The site on this target, a DUF4160 domain-containing protein from Pseudomonadota, poses a mixed chemical problem. A strand offers backbone hydrogen bonds, while the neighbouring helical surface sets oily side chains beside acidic ones. A binder, here a nanobody, has to cover the former while accommodating the charges of the latter. All structures and binding effects described here are computed, not measured.

Target sequence: MVTTARFDDVRVVIYSNDHRPCHVHVMNWEHEAVFHLRCPEGPPQLRINYGFTYRRLKLLCALLTEDLAYQCQQWKEIHGDFD

Starting nanobody: QVQLQESGGGLVQAGGSLRLSCAASGGTSSIFAMAWFRQAPGKAREFAAGIRWSGGKTDYEDSVKGRFTISRDNAKNTMYLQMNSLKPEDTAVYYCAARDRLNLGFSWSPEEFDYWGKGTQVTVSS

Predicted starting complex, target first:
Amino acid sequence: MVTTARFDDVRVVIYSNDHRPCHVHVMNWEHEAVFHLRCPEGPPQLRINYGFTYRRLKLLCALLTEDLAYQCQQWKEIHGDFD
Amino acid sequence: QVQLQESGGGLVQAGGSLRLSCAASGGTSSIFAMAWFRQAPGKAREFAAGIRWSGGKTDYEDSVKGRFTISRDNAKNTMYLQMNSLKPEDTAVYYCAARDRLNLGFSWSPEEFDYWGKGTQVTVSS
């Protein structure tokens, strides 16, 4: 598990034992969501949501969009390919 | 730990130009955003210009739009501020700052920035 970013109480995480397509988990104590990054171009797309509000997911997606190149690079370093 | 070093400050006549540089070293892969702040004598430190490190998106304080241009060279881990049409009101210490991606957000408030340079003086004479 690699924490690639944080926002407030939320961590952005890539698991080393996950499989493609390229994605990140965003999580805090209570909630989790999964975004397909759609590397290299994006935009990130929500795939799974466990408990985050729409407003929170919109903000998280915007932050991932602004950091997309780094998140995709981290995925590639861990997994080799995007898909 | 990220370290920031400013250069390029100095004395310039009104209407002149300066180019500031900020070289980043030590753990620079963690940088989400960089910015220039400035502090005039007796005033608070204020945002001047900022850049998202990954995507290159820029933002400017209104009083510098059209005169200042922020840019980056990712290969050198260096941010630049091209300052044209300088005015006496631009006289300040200019600080380079960086925001870590372990503290993500869109705000350019100085409180949100994790790493700071020592500052470089810019003096614009009339």

Numbering is sequential along each chain and follows no antibody scheme. The target's strand contributes T4 to F7, and its helical surface includes L59, L63 and T65 to Y70. Every substitution is made in the binder and compared with the incumbent, the best design so far.

## Trial 1: S54K

With S54K, the complex is predicted to weaken greatly. The binder's S54, in CDR2, rests against target D67. Lysine might seem a natural partner for that acid, but the variant has no reliable modelled pose. The position may lack room for a long side chain.

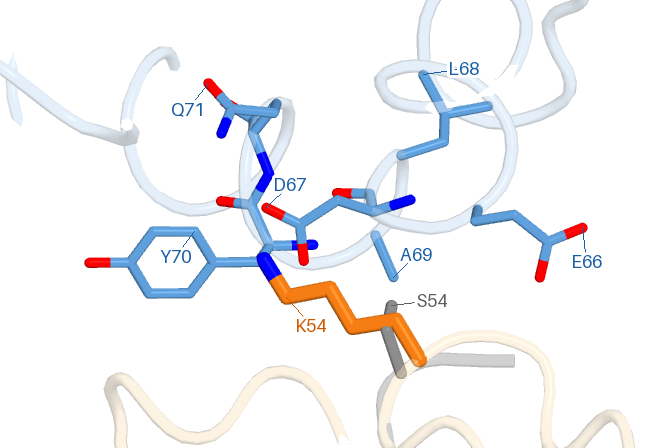
S54K overlaid on the earlier pose near target D67, A69 and Y70, with the old side chain gray, the new one orange and target residues blue. These views use one predicted model apiece and draw its polar contacts as dashes; the text counts only contacts that most of the models share.

## Trial 2: R101K

Predicted binding of the R101K variant falls far below the incumbent's. In CDR3, R101 forms a salt bridge with target D67, packs against Y70 and makes a backbone hydrogen bond with R6. Lysine keeps the charge, yet its placement is uncertain, suggesting that arginine's reach and flat guanidinium group matter.

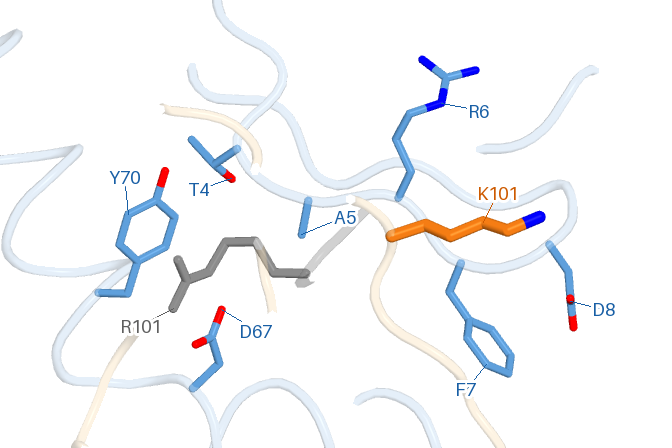
R101K with target R6, D67 and Y70.

## Trial 3: R101Y

The R101Y substitution sharply reduces predicted affinity. Tyrosine offers a flat surface that could in principle lie against target Y70, but it cannot form a salt bridge with D67. No convincing pose emerges, so flatness alone seems no more sufficient than charge alone.

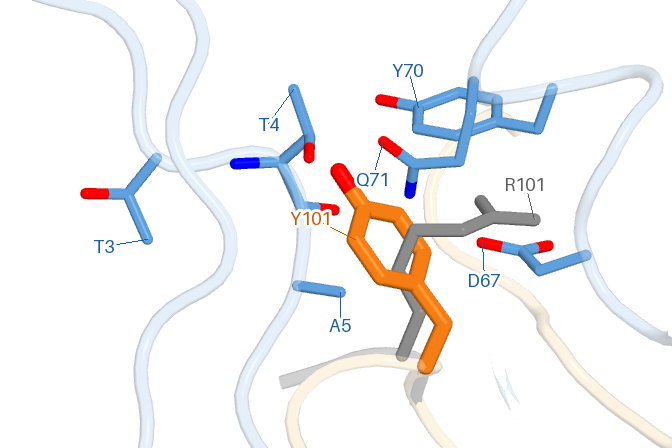
R101Y overlaid on the earlier pose near target A5, D67 and Y70.

## Trial 4: F32Y

F32Y is flagged for a likely loss of affinity. The binder's F32, in CDR1, packs against target E66 and D67. Tyrosine adds only a hydroxyl, yet the model cannot place the variant with confidence. That group may be hard to fit or to keep solvated.

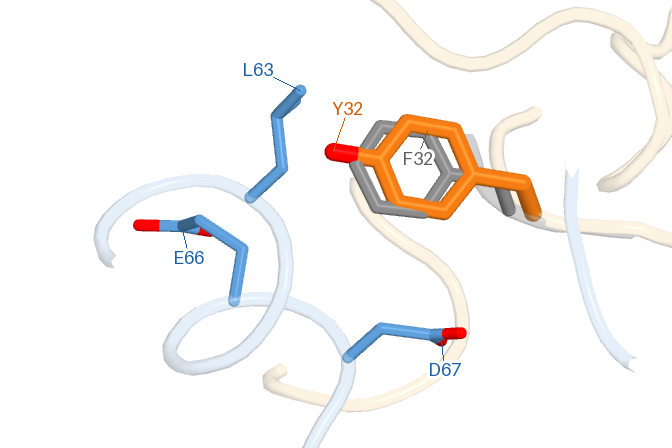
F32Y with target L63, E66 and D67.

## Trial 5: G55Q

Changing G55 to glutamine tightens the binder's predicted hold. This CDR2 glycine only grazes target E66, whereas glutamine packs against it and hydrogen-bonds to the backbone of A69. A polar side chain apparently makes use of vacant space here. The G55Q design becomes the incumbent.

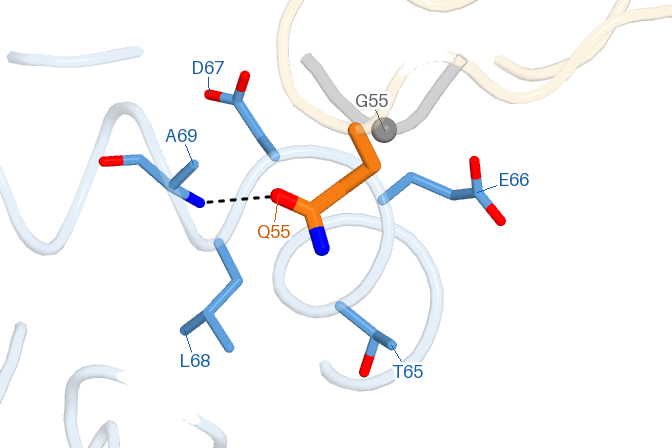
G55Q with target E66, L68 and A69.

## Trial 6: L104F

If the binder takes on L104F, its complex is expected to form less readily. In CDR3, L104 packs against target A5, R6, F7 and L63, spanning strand and helix, and its backbone bonds to R6. Phenylalanine keeps all these contacts, so they do not explain the loss; its rigid ring may simply fit less well.

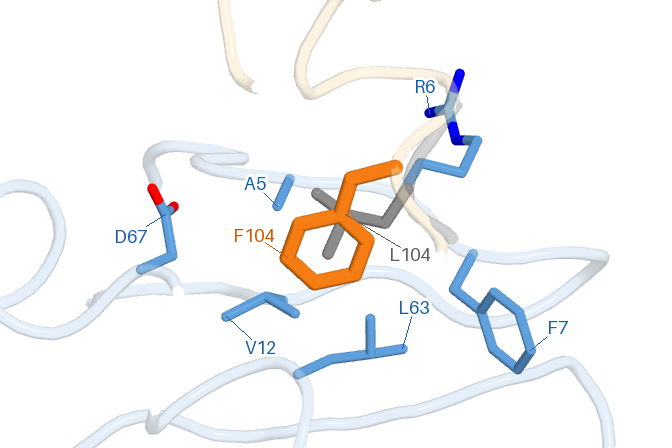
L104F with target A5, R6, F7 and L63.

## Trial 7: G105A

Owing to G105A, the modelled complex weakens substantially. This CDR3 glycine makes only faint contact with target L63, yet adding a methyl group leaves no trustworthy pose. The loop may need a backbone conformation that glycine adopts easily, or there may be no space for a side chain.

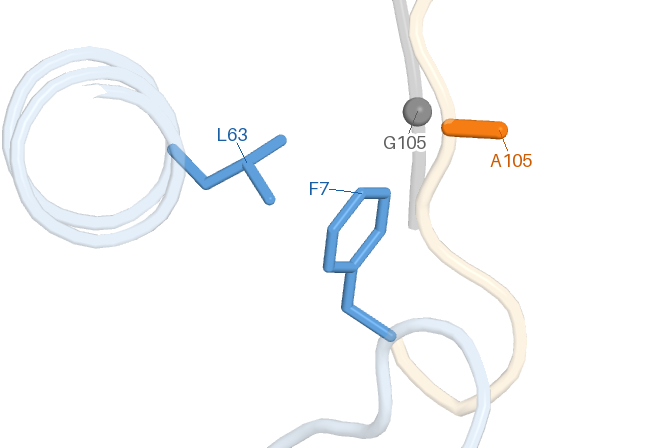
G105A with target F7 and L63.

## Trial 8: S54D

For S54D, predicted binding shows a loss relative to the incumbent. In the incumbent, S54 packs on target D67 and hydrogen-bonds to the backbone of D67, A69 and Y70. Aspartate gives up these bonds and brings a negative charge close to D67, probably causing repulsion. The binder also loses the bond from Q55 to target A69 and a salt bridge from K57 to target E66. Together with S54K, this suggests a position suited to a small, neutral hydroxyl.

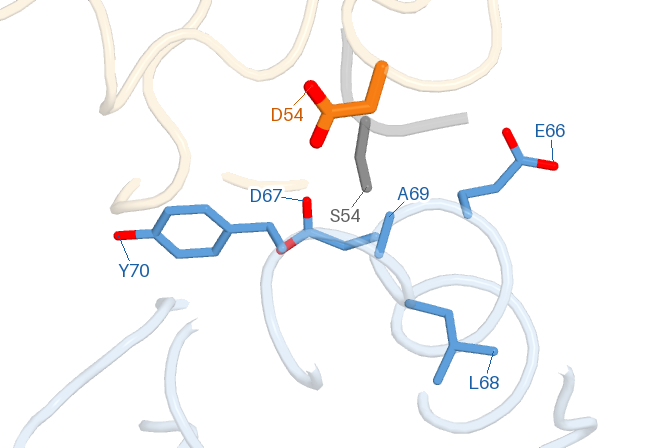
S54D with target D67, A69 and Y70.

## Trial 9: F32N

The F32N substitution greatly lowers predicted affinity. Asparagine replaces the ring that lies against target E66 and D67 with a small amide, and the pose becomes uncertain. Although these neighbours are charged, what they meet here seems to need a broad packing surface.

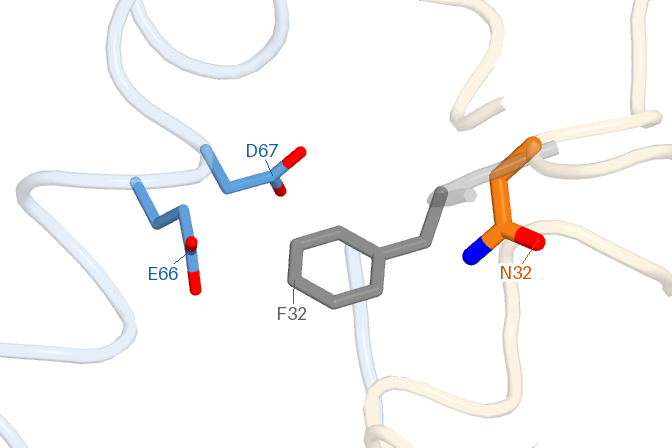
F32N with target E66 and D67.

## Trial 10: F32L

F32L is flagged for a large predicted loss of affinity. Leucine is hydrophobic, but it lacks the flat face that phenylalanine presents to target E66 and D67, and it yields no dependable pose. The tyrosine, asparagine and leucine results together point to a preference for an unmodified aromatic ring.

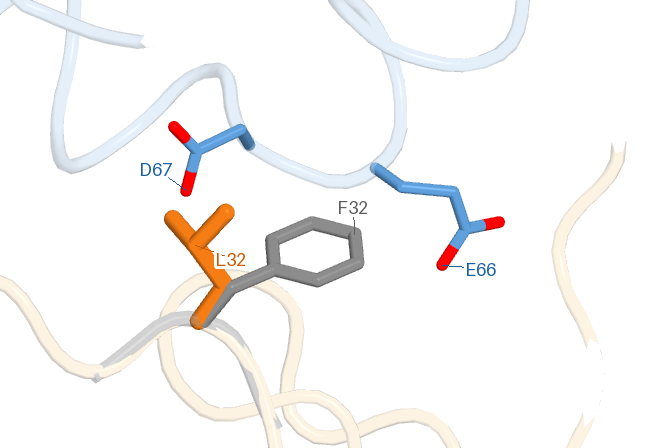
F32L overlaid on the earlier pose near target E66 and D67.

## Trial 11: R101E

With R101E, the binder's predicted hold becomes much looser. The incumbent's arginine packs on target A5, D67 and Y70, pairs its charge with D67 and keeps its backbone bond to R6. Glutamate would set acid against acid, and the variant cannot be placed reliably. Since lysine and tyrosine also fare badly, the site probably needs arginine's shape and charge together.

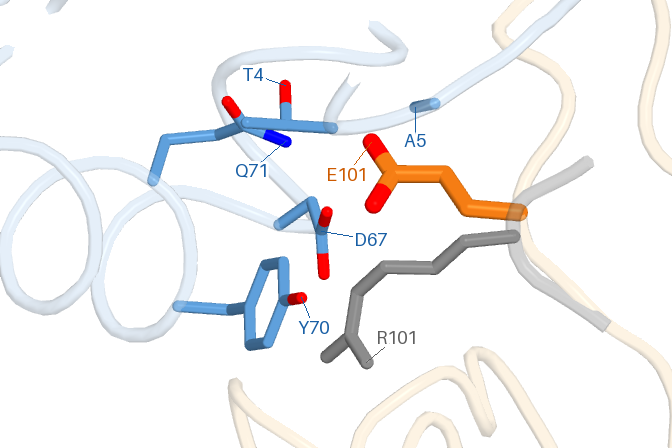
R101E overlaid on the earlier pose near target A5, D67 and Y70.

## Trial 12: F106M

If the binder acquires F106M, its complex is expected to form more readily. In CDR3, F106 packs against target L59, A62, L63 and E66. Methionine drops the L59 contact but keeps the others, and the binder's R52 gains packing against E66. A flexible hydrophobic chain may settle more comfortably on this helix. F106M joins G55Q in the incumbent.

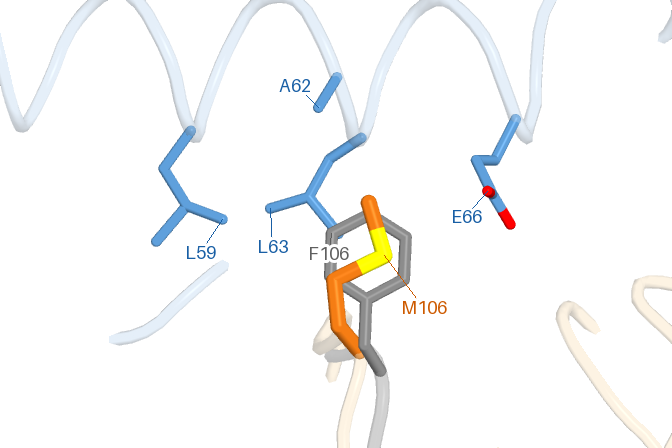
F106M with target L59, A62, L63 and E66.

## Trial 13: Q55E

With Q55E, the modelled complex stays about as strong as before. Like the incumbent's glutamine, glutamate packs on target E66 and L68 and bonds to the backbone of A69, and it adds a bond to the backbone of L68. Any benefit may be offset by putting more negative charge near an acidic surface. The incumbent keeps Q55.

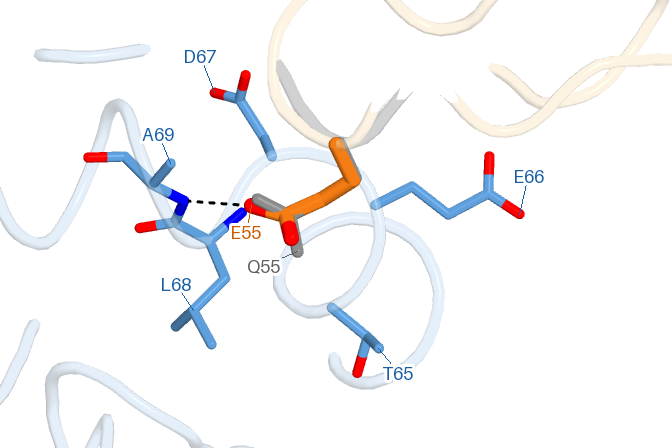
Q55E with target E66, L68 and A69.

## Trial 14: K57N

Predicted binding of the K57N variant shows a large gain over the incumbent. In CDR2, K57 forms a salt bridge with target E66, whereas asparagine hydrogen-bonds to that residue and packs against it. The binder's R52 also loses a salt bridge to E66, while F32 gains contact with target L63. Exposed salt bridges often contribute little, and a shorter, neutral side chain may allow a closer fit. K57N is carried forward.

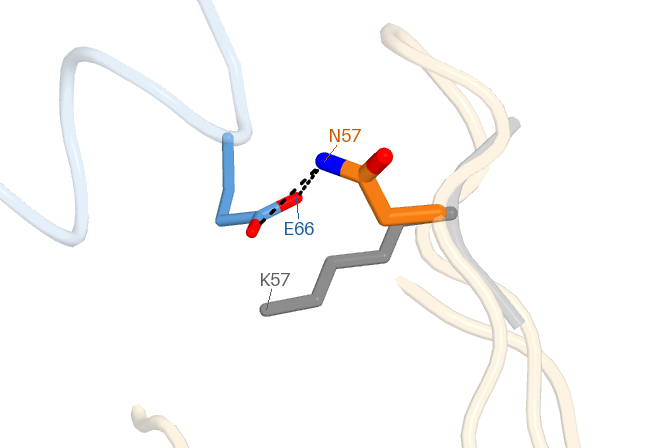
K57N with target E66.

## Trial 15: N103P

The N103P substitution cuts predicted affinity severely. In CDR3, N103 makes a backbone-to-backbone hydrogen bond with target R6. Proline has no backbone NH to donate and restricts the loop's shape, either of which could disrupt pairing with the strand. No credible pose is found.

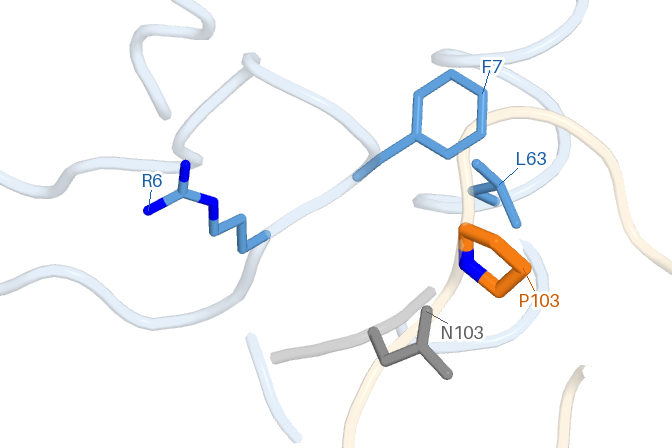
N103P overlaid on the earlier pose near target R6, F7 and L63.

## Trial 16: N57S

N57S is flagged as probably neutral for affinity. Serine keeps the hydrogen bond to target E66 but loses asparagine's packing against it, while the binder's R101 picks up packing on target D67. A short, neutral hydrogen-bonding group seems to be enough here. The incumbent retains N57.

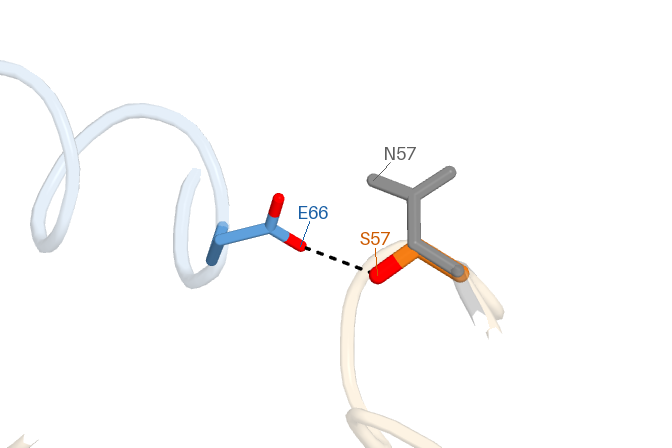
N57S with target E66.

## The resulting design

The best design overall carries G55Q+K57N+F106M. It is predicted to bind far better than the starting nanobody, and its interface is modelled with confidence.

Final sequence: QVQLQESGGGLVQAGGSLRLSCAASGGTSSIFAMAWFRQAPGKAREFAAGIRWSQGNTDYEDSVKGRFTISRDNAKNTMYLQMNSLKPEDTAVYYCAARDRLNLGMSWSPEEFDYWGKGTQVTVSS

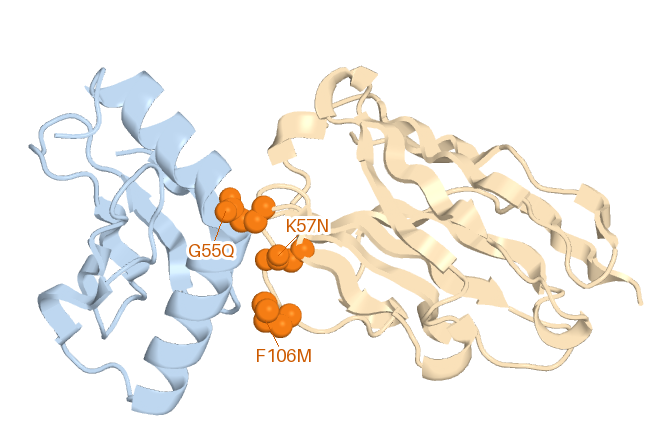
The whole final complex, with the target pale blue, the binder pale orange and the side chains that differ from the start as orange spheres.

## What this target wants

Along the target's strand, the predictions favor a CDR3 that pairs its backbone with R6 through binder positions 101, 103 and 104, with L102 packing on A5 and R6. They favor arginine at 101 to engage target D67 and Y70, leucine at 104 to span F7 and L63, glycine at 105, and flexible methionine over phenylalanine at 106.

Around the target's acidic E66 and D67, they favor phenylalanine at binder position 32 and serine at 54, whose hydrogen bonds go to the target backbone. Glutamine or glutamate at 55 reaches that backbone too. At 57, a short, neutral partner for E66, asparagine or serine, is preferred to lysine.

The predictions argue against charged residues at 54, proline at 103, a phenylalanine ring at 104, even a methyl group at 105, and seemingly conservative replacements of F32 or R101. Above all, an acid on this target is not reason enough to offer it a lysine: the modelled interface appears to reward close fit and well-placed hydrogen bonds more than opposite charge alone.